# Side-chain changes in a minibinder against an outer membrane beta-barrel protein

The site on this outer membrane beta-barrel protein from Thaumasiovibrio subtropicus poses a mixed chemical problem. Its helices and strands present mostly nonpolar side chains, with serines, threonines and aspartates among them, so a partner must cover an oily surface while accommodating polar groups. The starting binder meets it with two helices in 63 residues. All structures and mutation effects described here are computed, not measured.

Target sequence: MKNVNKALGIISITTLLMSPSVFANDWFIGAGVGYQSDTIKGHNYKKDSEDMSYQLRGGVIIDNQHRFTGNWSYTDNKFDGTKLEQHLFYGSYDYLYSVGQHSYLFGGVSMGVSDNKVFGKASTDFLWGAQVGAGIRINDNISTEIGYQYFDQDYSRGGYKIDDTHQIMASINYHF

Starting binder: QHQQQERERRRVLLQVALVFTVANASMLLFAAEKNGGDVSDKHKAMIEFLIRLAKELQEQLRQ

Here is the predicted structure of the unmutated complex.
């Protein structure tokens, strides 16, 4: 792992020599609220958990087609009398497809980490996922979206596994 | 002039993709270090893929 960190450091330094045109693109920040469903499995145990989820996001759109987004999602639920806290930190790539003058569809993939507290025990685990949805660019500065996200959380600790995560999210983005 | 604009748009896309790839790889490496290097095969495979992708993007940017 340490030699990989050095290689990433070198690549990062080289990347700082980017063209000024990168900064003239469509940058945005946004927030969303939604509903998250998790399937939790254990020894002789399987139950779905369904709770409200909240999201903050930031990113950039290139050529009105390629979207790169950093995301933070928070879900605070009660599962079998125990509080389950979940923070998802993930990067997303979406392809945007214009349907009309102001409407678009999107689809893409995500990867990142989940920071879970399950039965009082904290862990940081790998996740990946895919998403689809639709949005409206209301004007040059505001867009709103409804999306469906699937995640595979690579969580297996304390005899419990988070198997499937589904999320429906409504969001508003501000474009600079 | 129009071909130069298309070449610049492609260059911008590659630069953003490279930064994004490196950022995601760094996040996954941080998580791996936090777990003492004890990570799943899927986690390792994704890290290795992102590093290969970053090197390829860097090479294309030099052309």
């Amino acid at each position: 792992m340490k030699n990989v960190n050095k290689a990433l450091g070198i690549i990062s330094i080289t990347t700082l020599l980017m063209s000024p045109s990168v900064f003239a693109n469509d940058w945005f920040i946004g927030a969303g609220v939604g509903y998250q469903s998790d399937t939790i499995k254990g020894h002789n145990y399987k139950k779905d958990s369904e709770d409200m989820s909240y999201q903050l996001r930031g990113g950039v759109i290139i050529d009105n087609q390629h979207r790169f987004t950093g995301n933070w999602s928070y879900t605070d639920n009660k599962f079998d009398g125990t509080k389950l806290e979940q923070h998802l930190f993930y990067g997303s790539y979406d392809y945007l497809y214009s349907v009309g003058q102001h409407s678009y569809l999107f689809g893409g993939v995500s990867m990142g980490v989940s920071d879970n507290k399950v039965f009082g025990k904290a862990s940081t685990d790998f996740l990946w996922g895919a998403q689809v949805g639709a949005g409206i660019r209301i004007n040059d500065n505001i867009s709103t979206e409804i999306g469906y996200q699937y995640f595979d959380q690579d969580y297996s600790r304390g005899g419990y596994k988070i198997d499937d995560t589904h999320q429906i999210m409504a969001s508003i983005n501000y474009h600079f | 002039q129009h071909q130069q604009q298309e070449r610049e748009r492609r260059r911008v896309l590659l630069q953003v993709a490279l930064v994004f790839t490196v950022a995601n790889a760094s996040m996954l490496l941080f998580a791996a270090e936090k777990n003492g290097g004890d990570v799943s095969d899927k986690h390792k495979a994704m890290i290795e893929f992102l590093i290969r992708l970053a090197k390829e993007l860097q090479e294309q940017l030099r052309q």

Each variant is built on, and compared with, the best design so far, called the incumbent.

1. A25→V enlarges an alanine in the binder's first helix that rests against target L8. Carrying it, the binder is essentially unchanged in predicted binding. Valine still meets L8, and although binder V22 and Q15 pick up contacts, these bring no clear advantage. The starting design stays.

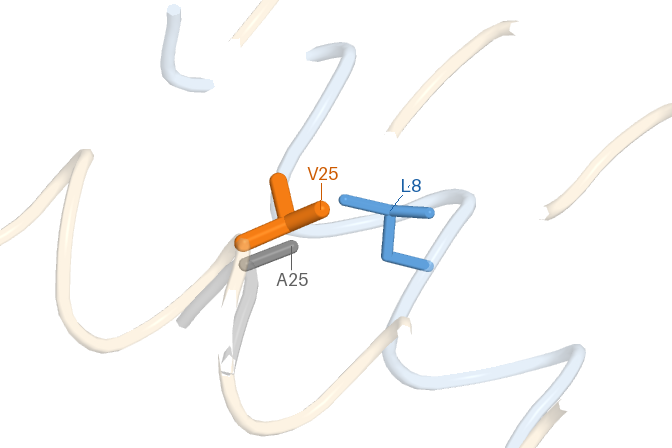
A25→V beside target L8, with the old side chain gray, the new one orange and target residues blue. Here and below, any dashes link polar atoms that lie close in one sampled model; the description keeps to bonds found in a majority of the models.

2. N35→K replaces an asparagine at the end of the first helix that hydrogen-bonds to the backbone of target T124. The variant is predicted to be a better binder than the incumbent. Lysine keeps that bond and adds a salt bridge to target D125, while binder K42 gains one to target D154 and binder Q15 bonds to target S19. A long, positive side chain probably suits this acidic patch. The mutation is carried forward.

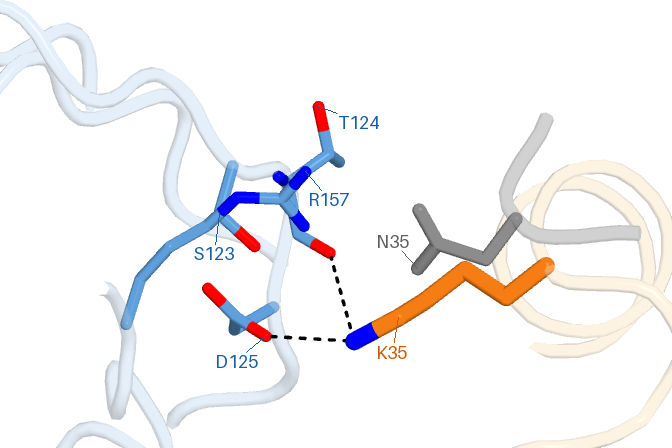
N35→K with target S123, T124, D125 and R157.

3. S26→Y puts an aromatic ring where a first-helix serine only grazes target N5, L8 and G9. In silico, it looks like a wash. Tyrosine lies against L8 and hydrogen-bonds to its backbone, so there appears to be room for it, but the new contacts do not earn it a place.

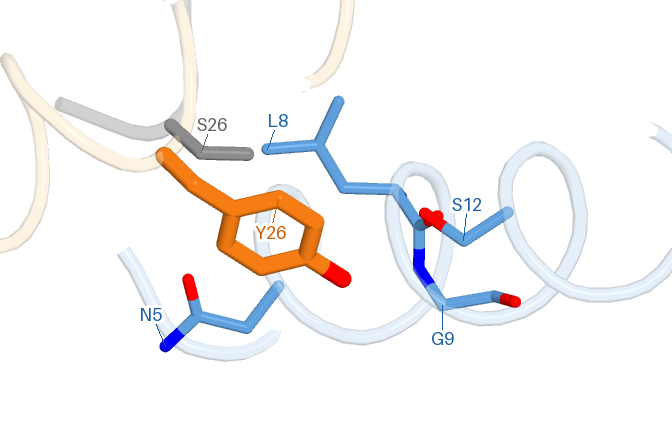
S26→Y with target N5, L8, G9 and S12.

4. A17→Y modifies the first helix where alanine sits against the strand residue F68 of the target. Predicted affinity falls. Tyrosine also contacts F68 and finds no further partner. The contacts give no clear cause, though a large ring may crowd a spot that a methyl group already fills.

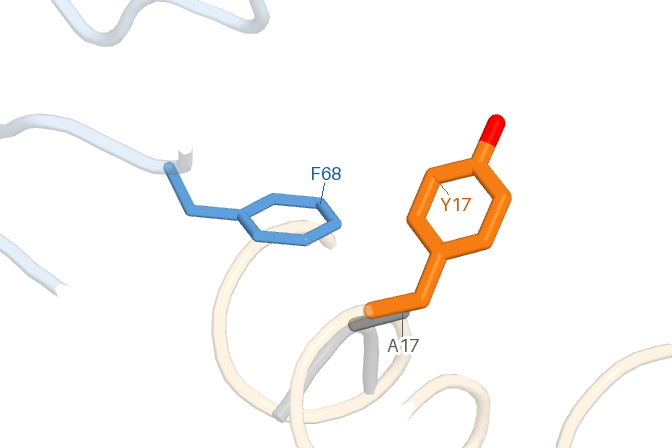
A17→Y beside target F68.

5. K42→F exchanges a second-helix lysine that lies against target F126 and forms salt bridges with target D152 and D154. The modelled variant seems to bind far less strongly than the incumbent. No reliable bound arrangement emerges, so its contacts cannot be read. Phenylalanine cannot pair with either aspartate, which makes the lost charge a likely cause.

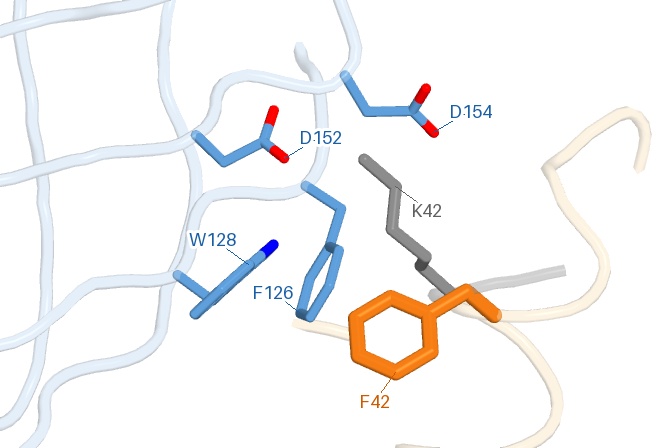
K42→F with target F126, W128, D152 and D154.

6. L28→F enlarges a first-helix leucine nestled against target G112 and F126. The predicted interaction suffers severely, and the binder can no longer be placed with confidence. Because glycine has no side chain, leucine probably sits close to the strand backbone here, where a wider, rigid ring may not fit.

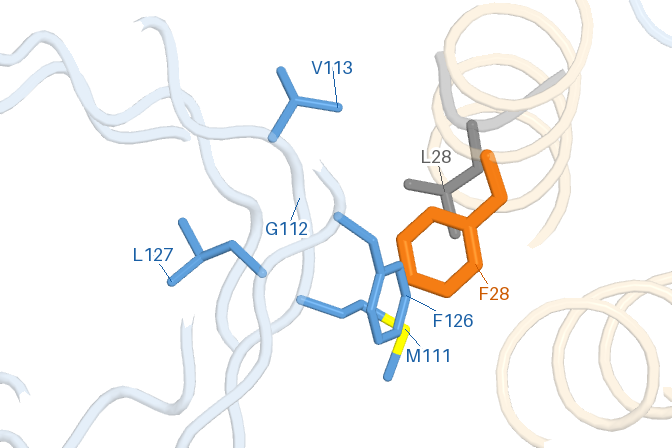
L28→F with target M111, G112, V113, F126 and L127.

7. E33→D shortens an acidic residue late in the first helix that touches target M1. With this mutation, computed binding is about level with the incumbent's. Aspartate makes no lasting contact with the target, suggesting that the touch on its terminal residue contributes little. E33 is retained.

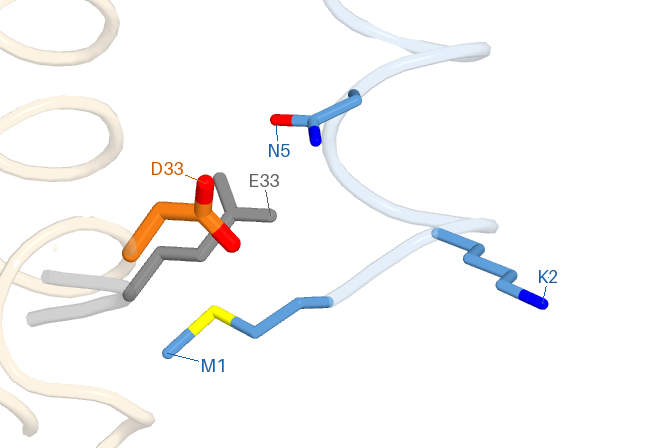
E33→D with target M1, K2 and N5.

8. Q60→A trims a glutamine near the end of the second helix that has no persistent target contact. The variant is expected to be about as good a binder as the incumbent. Alanine likewise stays clear of the target, consistent with a position outside the interface, and it is not adopted.

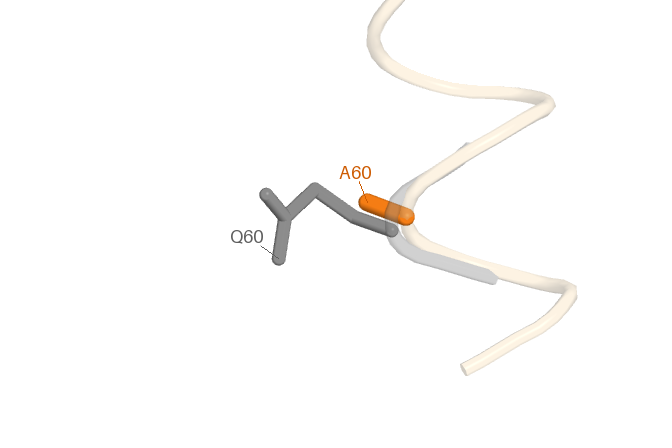
Q60→A, with no target residue near enough to be drawn.

9. M46→Q substitutes an amide for a second-helix methionine that contacts target M111 and F126. In silico, it looks like a major downgrade. Glutamine only brushes target F126 and W128. Some contacts appear along the first helix, but binder Q15, K35 and S40 lose their hydrogen bonds to target S19, T124 and D154. A sizeable polar group may be costly on this nonpolar patch and may shift how the binder sits.

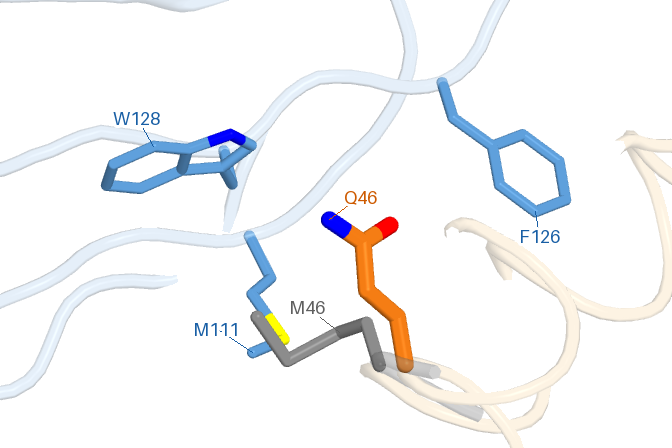
M46→Q with target M111, F126 and W128.

10. A32→L adds bulk at a first-helix alanine that has no regular contact with the target. Predicted affinity falls sharply, and no dependable complex is obtained. Contacts cannot explain this result. Leucine may collide with the target or disturb the packing between the binder's helices, so a residue without contacts is not necessarily free to grow.

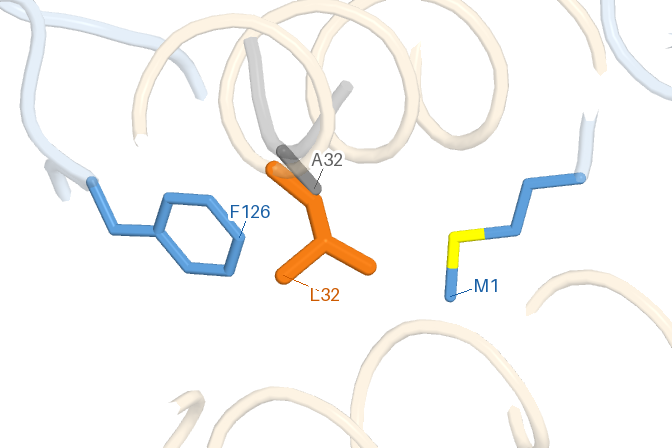
A32→L with target M1 and F126.

11. M46→G removes the side chain that lies on target M111 and F126. The modelled variant seems to bind more strongly than the incumbent. Glycine scarcely reaches either residue, but binder F49 now settles on M111. Binder N24 leaves M111, and K42 gives up its bridge to D154 while keeping the one to D152. Glycine usually destabilizes helices, yet here the vacated space may allow a better fit. This suggests that glutamine's problem lies in the group it introduces more than in the loss of methionine. The variant, N35→K/M46→G relative to the start, becomes the incumbent.

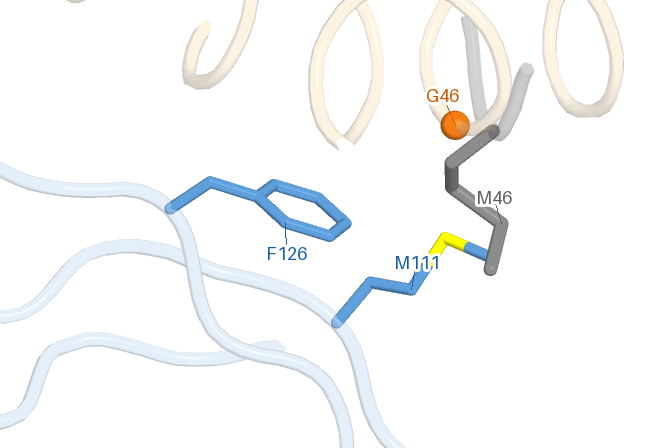
M46→G with target M111 and F126.

12. L50→F places a ring at a second-helix leucine that also contacts target M111. The predicted interaction suffers. Phenylalanine holds on to M111, but binder F49 loses it, and binder Q15 loses its bond to the backbone of target S19. Despite new contacts from binder V22 and M27, the larger residue may be crowding its neighbour off a shared partner.

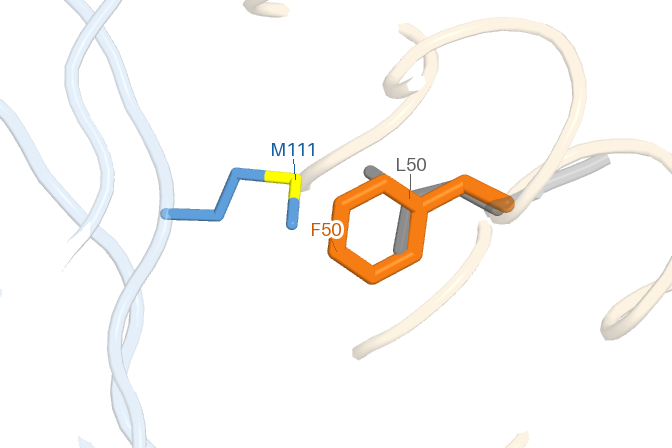
L50→F beside target M111.

13. L29→I moves the branch point of a first-helix leucine that rests on the target's helical V4 and L8. The binder carrying it shows no real change in predicted binding. Isoleucine keeps no stable target contact, and the bond from binder Q15 to target S19 also disappears, so neither interaction seems essential. L29 stays.

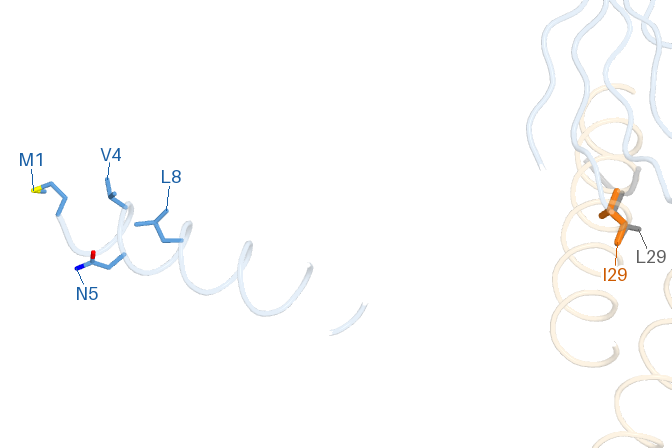
L29→I with target M1, V4, N5 and L8.

14. F49→M swaps the second-helix ring lying on target M111 for a flexible chain. The variant is predicted to bind about as well as the incumbent. Methionine maintains the contact, which suggests that nonpolar coverage is enough and aromaticity is optional. F49 is retained.

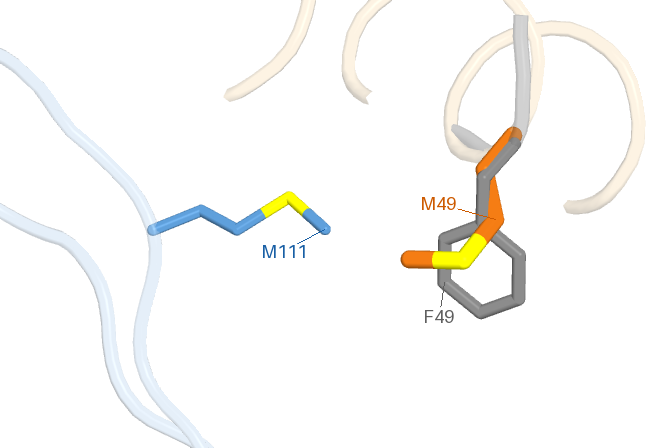
F49→M beside target M111.

15. E8→Y replaces a glutamate early in the first helix that hydrogen-bonds to target S21. The computed comparison looks like a draw. Tyrosine only skims S21, binder V12 and Q15 lose their contacts with target S21 and S19, and binder V22 gains target S12. The polar contacts at this edge appear to matter little, and the incumbent stands.

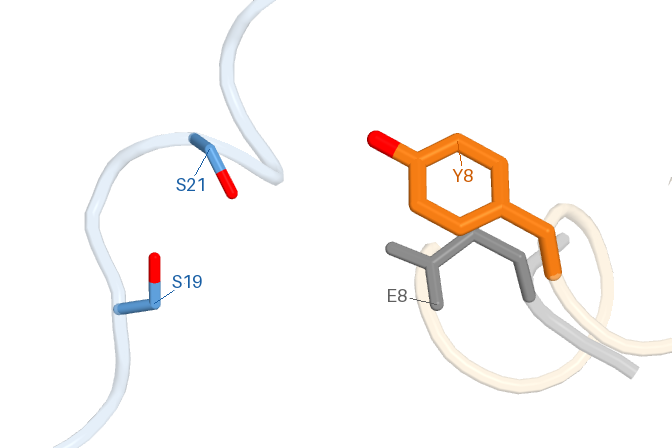
E8→Y with target S19 and S21.

16. L29→Y introduces a larger side chain at the leucine contacting target V4 and L8. Predicted affinity holds steady. Tyrosine spreads across target M1, V4, N5 and L8, while binder I47 and Q58 reach target V4 and T14. Since neither shrinking nor extending this contact changes the outcome, the position probably contributes little, and leucine remains.

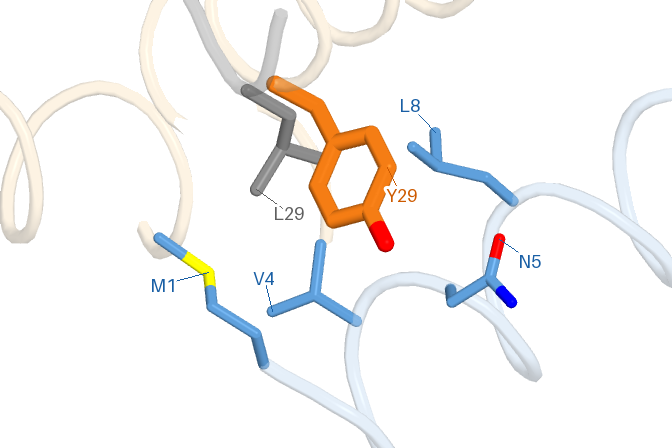
L29→Y with target M1, V4, N5 and L8.

17. L28→F is now made on the incumbent that carries G46, again replacing the leucine against target G112 and F126. The modelled variant seems to bind much less strongly, once more without a trustworthy bound arrangement. The space opened at binder position 46 apparently does not help accommodate the ring.

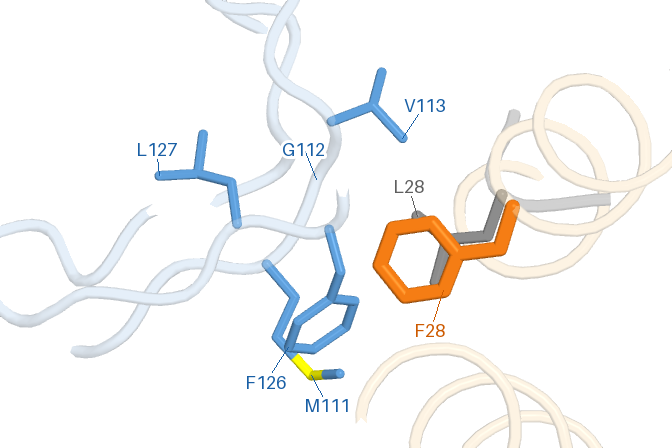
L28→F with target M111, G112, V113, F126 and L127.

18. K42→I puts a branched hydrocarbon in place of the lysine that contacts target F126 and pairs with target D152. The predicted interaction suffers badly. Isoleucine preserves the F126 contact but cannot form the salt bridge. Along the first helix, binder N24 gains target M111, V22 loses target I11, and Q15 trades its bond to S19 for contact with T15. Together with the phenylalanine result, this points to a need for lysine's charge.

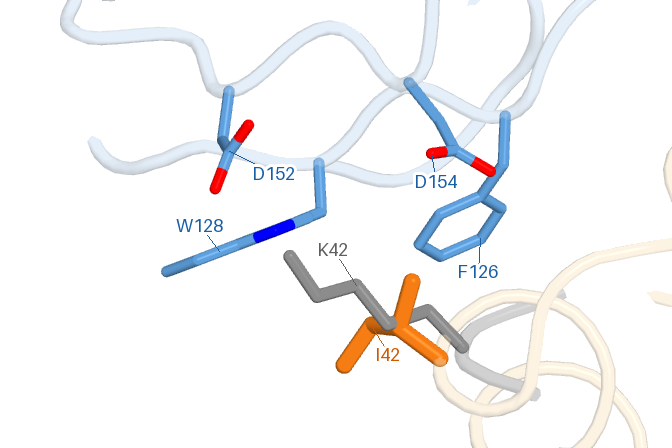
K42→I with target F126, W128, D152 and D154.

The best design overall is N35→K/M46→G. Its modelled interface is confident, and it is predicted to bind far better than the starting design.

Final binder: QHQQQERERRRVLLQVALVFTVANASMLLFAAEKKGGDVSDKHKAGIEFLIRLAKELQEQLRQ

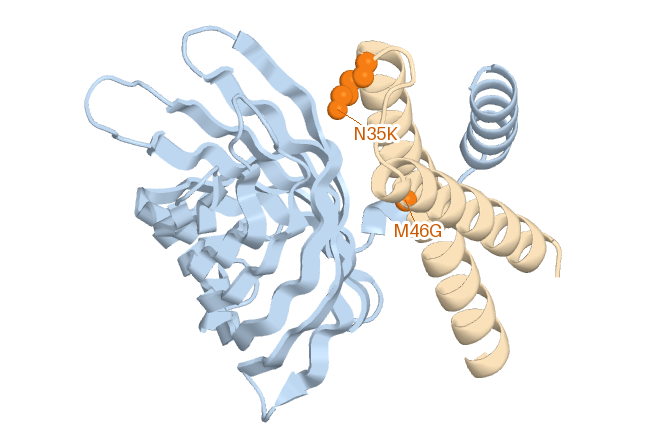
The final complex, with the target pale blue, the binder pale orange and the positions changed from the start as orange spheres.

The predictions favor a closely fitted nonpolar face with positive charges beside the target's aspartates. In the model, binder L13, V16, A17 and F20 cover the strands around target F68, while L18, V19 and V22 meet target I11, T15 and M18. Of these binder positions, only 17 is varied, and it prefers alanine to tyrosine.

The clearest preferences lie around target M111, G112 and F126. The predictions favor leucine at binder positions 28 and 50, glycine at 46, and a nonpolar residue such as phenylalanine or methionine at 49. Beside this patch, they favor lysine at binder positions 35 and 42, paired with target D125 and D152.

They argue against extra bulk at binder positions 17, 28, 32 and 50, glutamine at 46, and nonpolar replacements for K42. Positions 8, 25, 26, 29, 33 and 60 tolerate the mutations tried, but added contact with the target's N-terminal helix brings no predicted gain.